Engineer: The target is a DUF385 domain-containing protein, with this sequence: MRLTRKWFAVINPLMALALRSPLHFLFSDNIMLLTFTGRSSGRAYTTPVRYIRGNGAIRCFTSQRTRWWRNMIGGASVTLHVGGETKNCKAEAVFNDPKGIQPALDAYLRRFPQDAVYHNVRLNADRTPNTADLALAAYTAVLIRIEVG

The starting minibinder is: SPEELRRRLRREALELAAKDGSPEVKRNLSREDLYYTYALGYLAKQDGREAFEGLKALIADTVEVFRERGDEEKFKRAAAVLEFYTLAYRKLLQ

Predicted complex (target, then binder):
């Protein structure tokens, strides 16, 4: 099984069309569209992202290597297209917090082991995230926390 | 115009499904499913072979997820989308 596509760095118009249509059933259980305003440009940008629900919130991950998460430092208004519905939410980037990020990333990669490669985390024989790699990844991962209401 | 393109793609999707769609495509996809699947084929043609293969692989993965979960209704619908997406892309390359 190979996961060869970088989703979190590039807007994918095919995925956006699918998620905004009845075909969303293919992906909407774990992929949403996140729309945010670029702080420098003032323009709206939309990116498909994999997500987890929990405790009345939505979480997704990216890497400090990307730039889009910087628009959510200190909090930002965003629009989600998730589960076939549009919601206006508040999102906040959590970064440079390896103690807080590591357990959240561990839970995320146990749910979505196919994303481990994007964080440079090897999987153990039981398909759990390698602990040493996870500890290193926690320094570069960005957690996007989104309050839904 | 974008409106003219949308009308054209809707017509072409229905025509292709009627002419060359398998029983599974006809049985499991609504008119809107056919239109949007055909439109994905159109966008994939515009963006190139890598875009086509990338989305095809993701749809195929989803088909397997629904099969493994035993979600028969979503499995059949997803498999029909995979089939019609492939058919649409091939037709659009002509």
């Amino acid at each position: 099984m190979r996961l060869t596509r970088k989703w979190f760095a590039v807007i994918n118009p095919l995925m956006a069309l699918a998620l905004r249509s009845p075909l969303h059933f293919l992906f909407s259980d774990n992929i949403m569209l996140l729309t945010f305003t670029g702080r420098s440009s003032g323009r709206a940008y939309t990116t498909p992202v994999r997500y987890i629900r929990g405790n009345g919130a939505i979480r997704c991950f990216t890497s400090q290597r990307t730039r889009w998460w910087r628009n959510m430092i200190g909090g930002a208004s965003v629009t989600l297209h998730v589960g076939g519905e549009t919601k206006n939410c508040k999102a906040e980037a959590v970064f440079n917090d390896p103690k807080g990020i590591q357990p959240a990333l561990d839970a995320y990669l146990r749910r979505f082991p196919q994303d481990a490669v994007y964080h440079n985390v090897r999987l153990n024989a039981d398909r759990t995230p390698n602990t040493a790699d996870l500890a290193l990844a926690a320094y570069t991962a960005v957690l996007i926390r989104i309050e839904v209401g | 115009s974008p409106e003219e393109l949308r009308r054209r793609l809707r017509r072409e999707a229905l025509e292709l499904a009627a002419k060359d769609g398998s029983p599974e495509v006809k049985r499991n996809l609504s008119r809107e499913d056919l239109y949007y699947t055909y439109a994905l084929g159109y966008l994939a043609k515009q963006d190139g072979r890598e875009a086509f293969e990338g989305l095809k692989a993701l749809i195929a993965d989803t088909v397997e997820v629904f099969r493994e979960r035993g979600d028969e209704e979503k499995f059949k619908r997803a498999a029909a989308v995979l089939e019609f997406y492939t058919l649409a892309y091939r037709k659009l390359l002509q």

Analyst: Nothing here is measured; all structures and effects on binding are a model's predictions.

Engineer: Is L55F likely to make the binder stickier toward the target?

Analyst: No, it is predicted to be far less sticky. L55, on binder helix 4, rests against the target's L14 and F27, and with phenylalanine there is no reliable bound pose. Both side chains are hydrophobic, so the trouble may be fitting a larger, rigid ring.

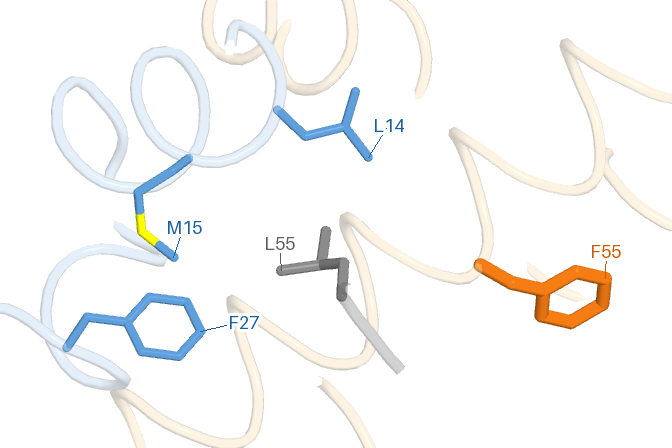
L55F laid onto the earlier pose, with the old side chain gray, the new one orange and target L14, M15 and F27 blue. Each close-up shows one of several predicted models, with close polar atoms joined by dashes; a bond that most other predictions lack is treated as absent in the text.

Engineer: Tell me plainly whether D33S/A44S helps or harms binding.

Analyst: It harms predicted binding badly. On binder helix 3, D33 lies against target L23, while A44 just grazes target L14. The variant cannot be placed with confidence. Serine shortens one side chain and makes the other polar beside a leucine, and either change could be responsible.

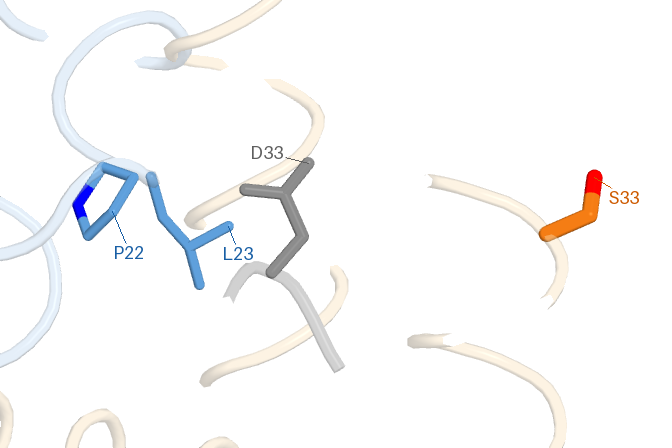
D33S overlaid on the earlier pose, beside target P22 and L23.

Engineer: Which direction does binding move with L40R?

Analyst: Steeply downward, in the prediction. L40, on helix 3, nestles among target L14, L17, A18 and L23. Arginine leaves no dependable pose, probably because a long, charged side chain suits that nonpolar cluster poorly.

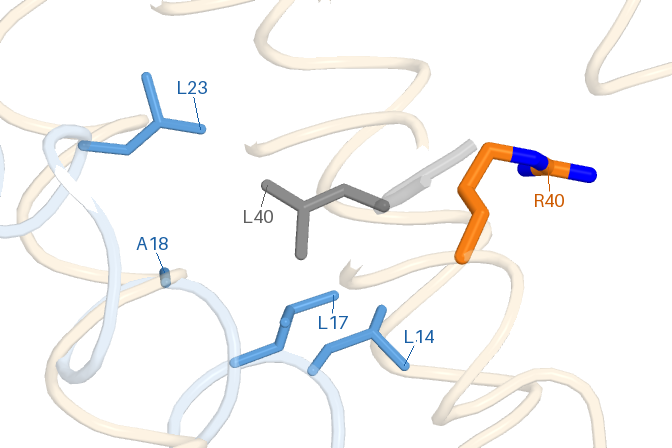
L40R laid onto the earlier pose, among target L14, L17, A18 and L23.

Engineer: Would R77F be a step backward?

Analyst: Yes, predicted binding worsens greatly. R77, on helix 5, hydrogen-bonds to the backbone of target P22 and leans on target F25. The variant's placement is uncertain, so contacts cannot settle why, but a stiff ring may not fit where a flexible chain does.

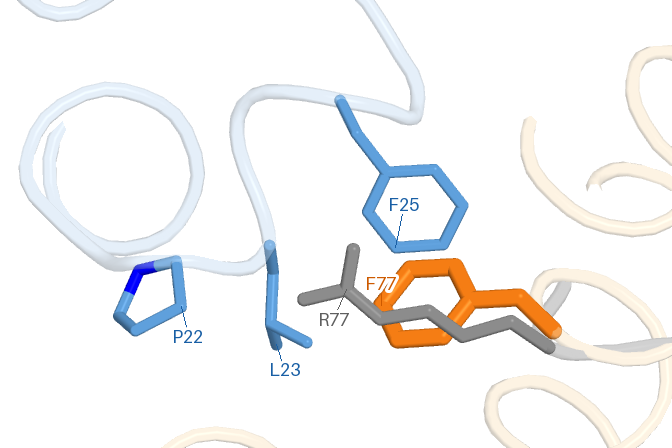
R77F overlaid on the earlier pose, near target P22, L23 and F25.

Engineer: Is L43F likely to make the binder stickier?

Analyst: No, it is expected to be less sticky, and the start remains the incumbent. L43, on helix 3, touches both L14 and L17 of the target, whereas phenylalanine keeps only L17. Losing that L14 contact may explain the drop.

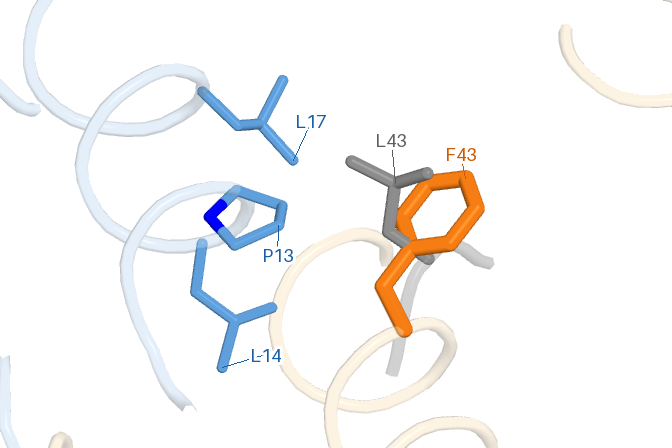
L43F with target P13, L14 and L17.

Engineer: Does D47I help or harm?

Analyst: It helps predicted binding and becomes the incumbent. D47, on helix 3, hardly reaches target P13 and L14, but isoleucine settles against both. Nearby, binder L43 trades target L17 for P13, and binder A44 now meets target L14. A branched hydrocarbon presumably suits this greasy stretch of helix better than a carboxylate, which prefers water.

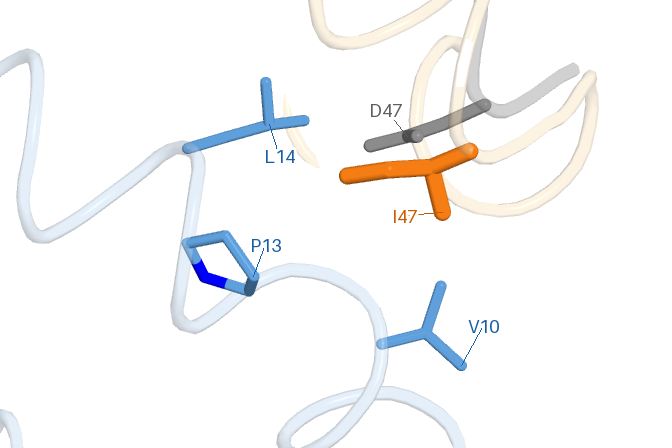
D47I with target V10, P13 and L14.

Engineer: With D47I carried forward, which way does binding move with Y36H/A78M?

Analyst: Far downward, by prediction. Y36, on helix 3, spans target L17, S21, P22 and L23, and A78, on helix 5, sits against target F25. No convincing pose remains. Histidine may cover too little, or methionine may crowd a space that suits alanine; the pair cannot tell us which.

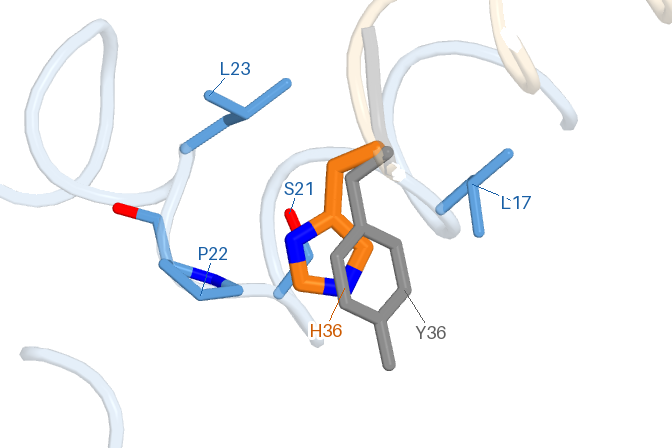
Y36H laid onto the earlier pose, with target L17, S21, P22 and L23.

Engineer: Would E32F/L40M set the binder back?

Analyst: Yes, modelled binding is much worse. Both sites are on helix 3. Position 32 only skims target P22 with either residue. In the incumbent, L40 contacts target L14, L17 and A18; methionine drops L14 and picks up L23. Binder K74 also loses target F25, while binder A57 and L58 gain target M1. The lost L14 contact may matter, though neither edit is isolated.

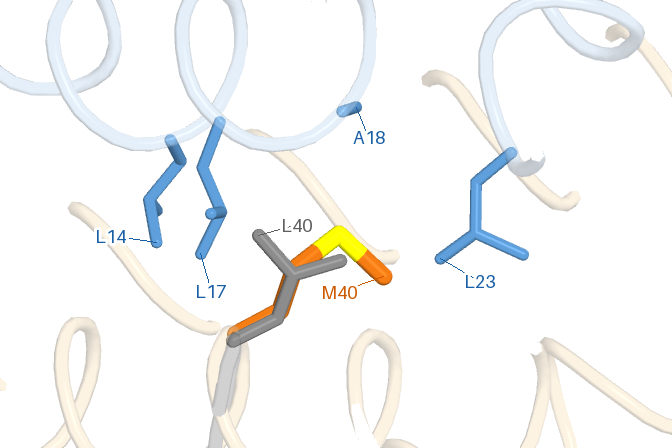
L40M among target L14, L17, A18 and L23.

Engineer: Should I expect a stickier binder from R69L/R77A?

Analyst: No, the prediction is a far less sticky one, with no trustworthy pose. Leucine cannot form the salt bridge from R69, on helix 4, to target D29. Alanine lacks the reach of R77 toward target P22 and F25. Either loss, or both together, could account for it.

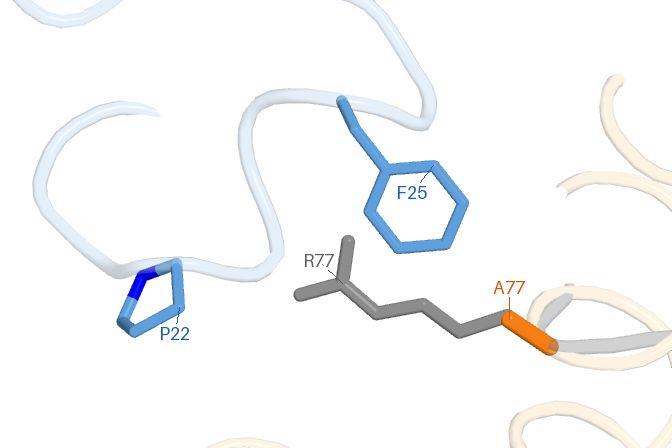
R77A overlaid on the earlier pose, beside target P22 and F25.

Engineer: Plainly, does I47F/R77Q help or harm?

Analyst: It harms computed binding. F47 still covers target P13 and L14, and Q77 keeps target F25 but lacks the hydrogen bond to P22. The surrounding packing shifts too: binder L43 moves from target P13 to L17, and binder I59 from target L26 to F27. Binder A44 loses target L14, while binder A51 gains target V10. The ring may be nudging the interface, but glutamine could also be at fault.

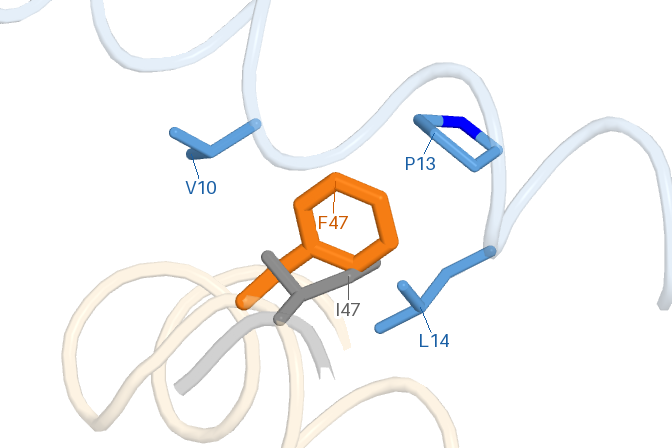
I47F with target V10, P13 and L14.

Engineer: Where does binding go with D20E/T62R?

Analyst: Upward, in the model, making this the incumbent. Position 20, on helix 1, has no lasting target contact either way. On helix 4, T62 rests on target L26 and hydrogen-bonds to its backbone. Arginine keeps that bond, lies against target F27 and forms a salt bridge with target D29. Binder F66 also gains target L26, and binder V81 gains target F25. Arginine's long stem and charged tip offer a plausible explanation, although no variant separates the two edits.

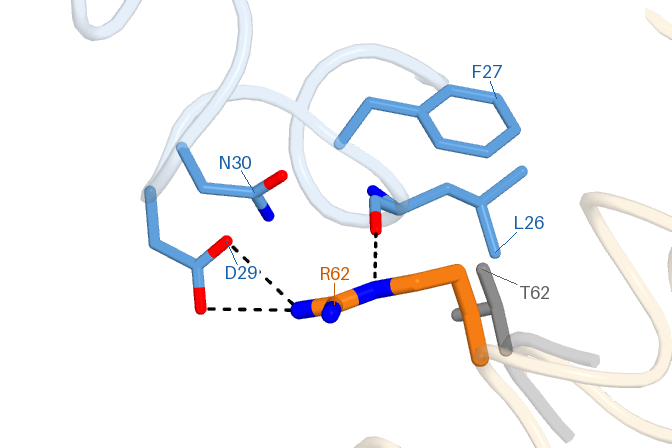
T62R with target L26, F27, D29 and N30.

Engineer: On top of D20E/D47I/T62R, would R77L be a step backward?

Analyst: No, the prediction is more like standing still, so the incumbent stays. Leucine keeps target F25 but gives up the bond to the P22 backbone, and binder A78 and V81 lose touch with F25. That hydrogen bond appears dispensable in this background.

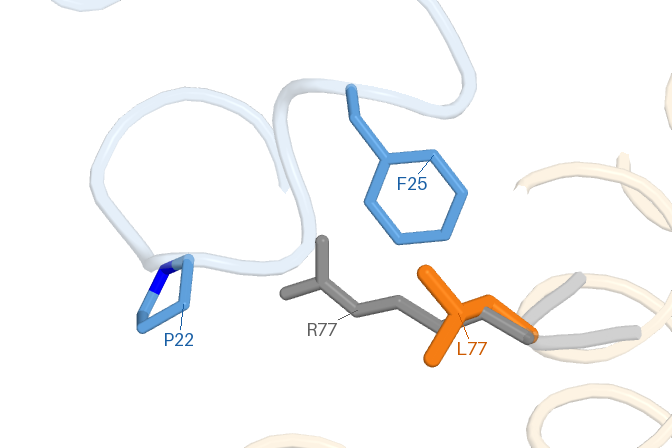
R77L beside target P22 and F25.

Engineer: Is F66M/R77I likely to add stickiness?

Analyst: No, predicted binding is about unchanged, and neither edit is kept. On helix 4, M66 touches target F25 and L26 as phenylalanine does. I77 holds target F25 without the P22 bond. Binder I59 loses target L26, and binder A78 and V81 lose target F25. Both edited sites seem to accept another sizeable hydrophobic side chain.

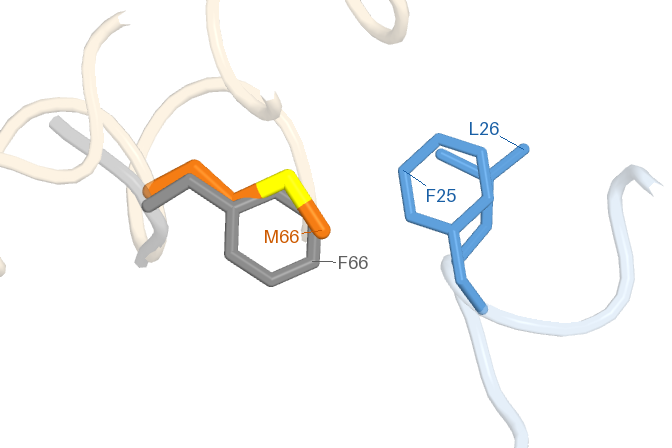
F66M with target F25 and L26.

Engineer: Tell me whether L40Y helps or harms.

Analyst: It harms, according to the prediction. Tyrosine adds hydrogen bonds to the backbone of target L14 and A18 and still packs against them and L23, but loses leucine's contact with target L17. Binder L43 and I47 also come off target P13, and binder A44 off target L14. The larger ring may prop helix 3 away, costing more than the new bonds return.

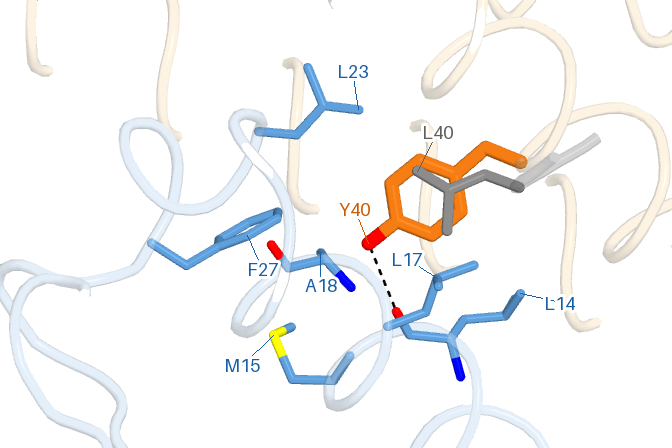
L40Y among target L14, M15, L17, A18, L23 and F27.

Engineer: Which direction does I47V/F66V take binding?

Analyst: Downward, as modelled. V47 retains target L14 but no longer reaches P13, and V66 loses its hold on target F25 and L26. Binder A44 and E50 lose target L14 and W7 respectively, while binder L43, A51 and R62 pick up contacts. Valine is probably too short at one or both sites.

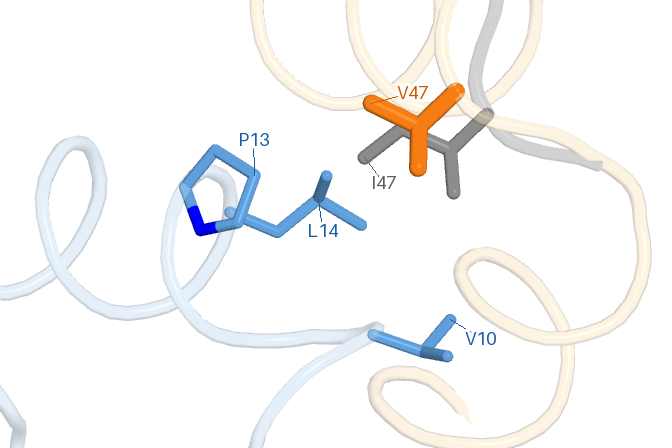
I47V with target V10, P13 and L14.

Engineer: Would A39S lose ground?

Analyst: No, predicted binding stays about level, and the edit is not kept. Alanine and serine alike only brush target L17 from helix 3, which may be why a hydroxyl is tolerated. Binder E50 loses target W7 at no evident cost.

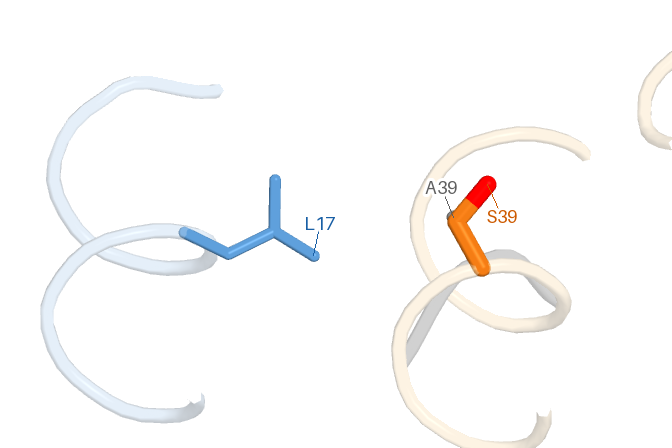
A39S beside target L17.

Engineer: Is G54F/L58Y likely to make it stickier?

Analyst: No, it is predicted to be less sticky. On helix 4, F54 presses against target W7 and I11, which glycine scarcely reaches. L58 contacts target I11 and F27; tyrosine keeps F27, exchanges I11 for I31 and hydrogen-bonds to target R50. Binder V81 loses target F25. With so much gained, the contacts do not readily explain the decline.

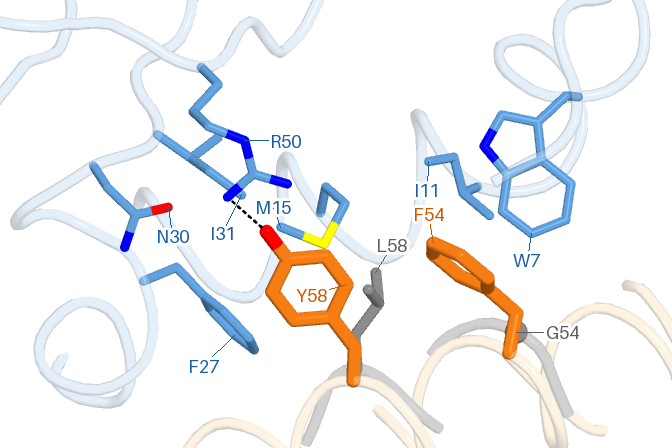
G54F/L58Y with target W7, I11, M15, F27, N30, I31 and R50.

Engineer: Does T37V/K91N help or harm binding?

Analyst: Neither, really, in the prediction, so the incumbent holds. On helix 3, V37 makes a fuller contact with target L23 than threonine's glancing one. Position 91, on helix 5, has no consistent target contact with either residue, and binder E50 loses target W7.

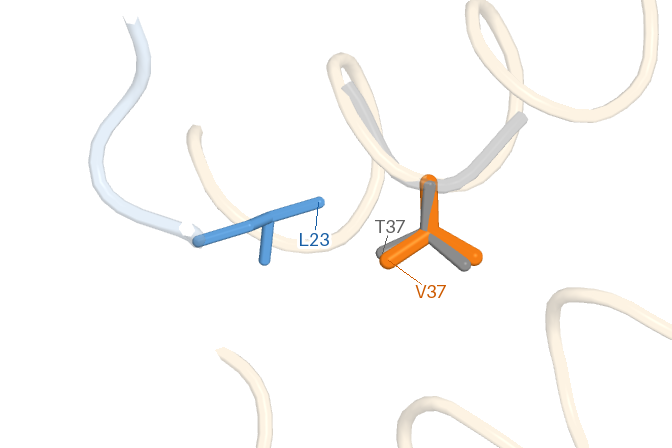
T37V beside target L23.

Engineer: Which design comes out best overall?

Analyst: The one carrying D20E/D47I/T62R. It is predicted to bind far better than the start, with a confidently modelled interface. Its sequence is: SPEELRRRLRREALELAAKEGSPEVKRNLSREDLYYTYALGYLAKQIGREAFEGLKALIADRVEVFRERGDEEKFKRAAAVLEFYTLAYRKLLQ

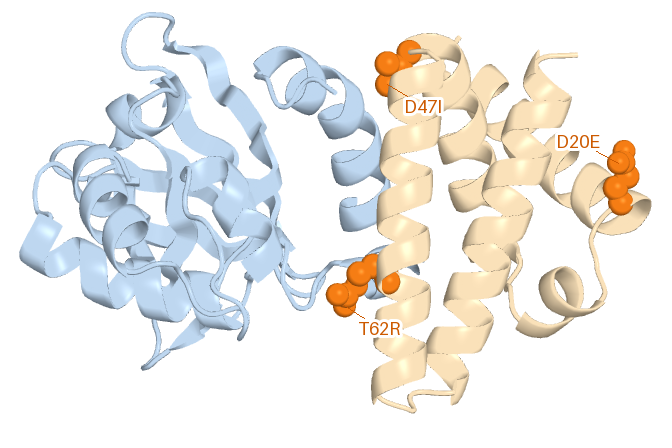
The whole final complex, with the target pale blue, the binder pale orange and the side chains changed by D20E/D47I/T62R as orange spheres.

Engineer: What does this target want from a binder?

Analyst: The predictions favor closely fitted hydrophobic side chains over its nonpolar helices. Binder Y36, L40, L43 and I47 cover the patch formed by target P13, L14, L17, A18 and L23. Leucine fares best of the residues tried at 40 and 43, and isoleucine beats aspartate at 47. Binder L55, L58 and I59 extend that aliphatic cover to target I11, L26 and F27.

Near target D29, the favored design supplies positive charge from R62 and R69, with R62 also bonding to the target backbone. Around target F25, binder positions 66 and 77 seem to need reach but allow some choice: phenylalanine or methionine at 66, and arginine, leucine or isoleucine at 77.

The predictions argue against arginine at 40 and aromatic rings at 40, 43, 55 or 77. Less certainly, since those edits come in pairs, they discourage shrinking 33, 36, 47 or 66, or removing the arginines at 69 and 77 together. They favor adding contacts where the existing packing largely survives, as an extra hydrogen bond alone is no promise of better predicted binding.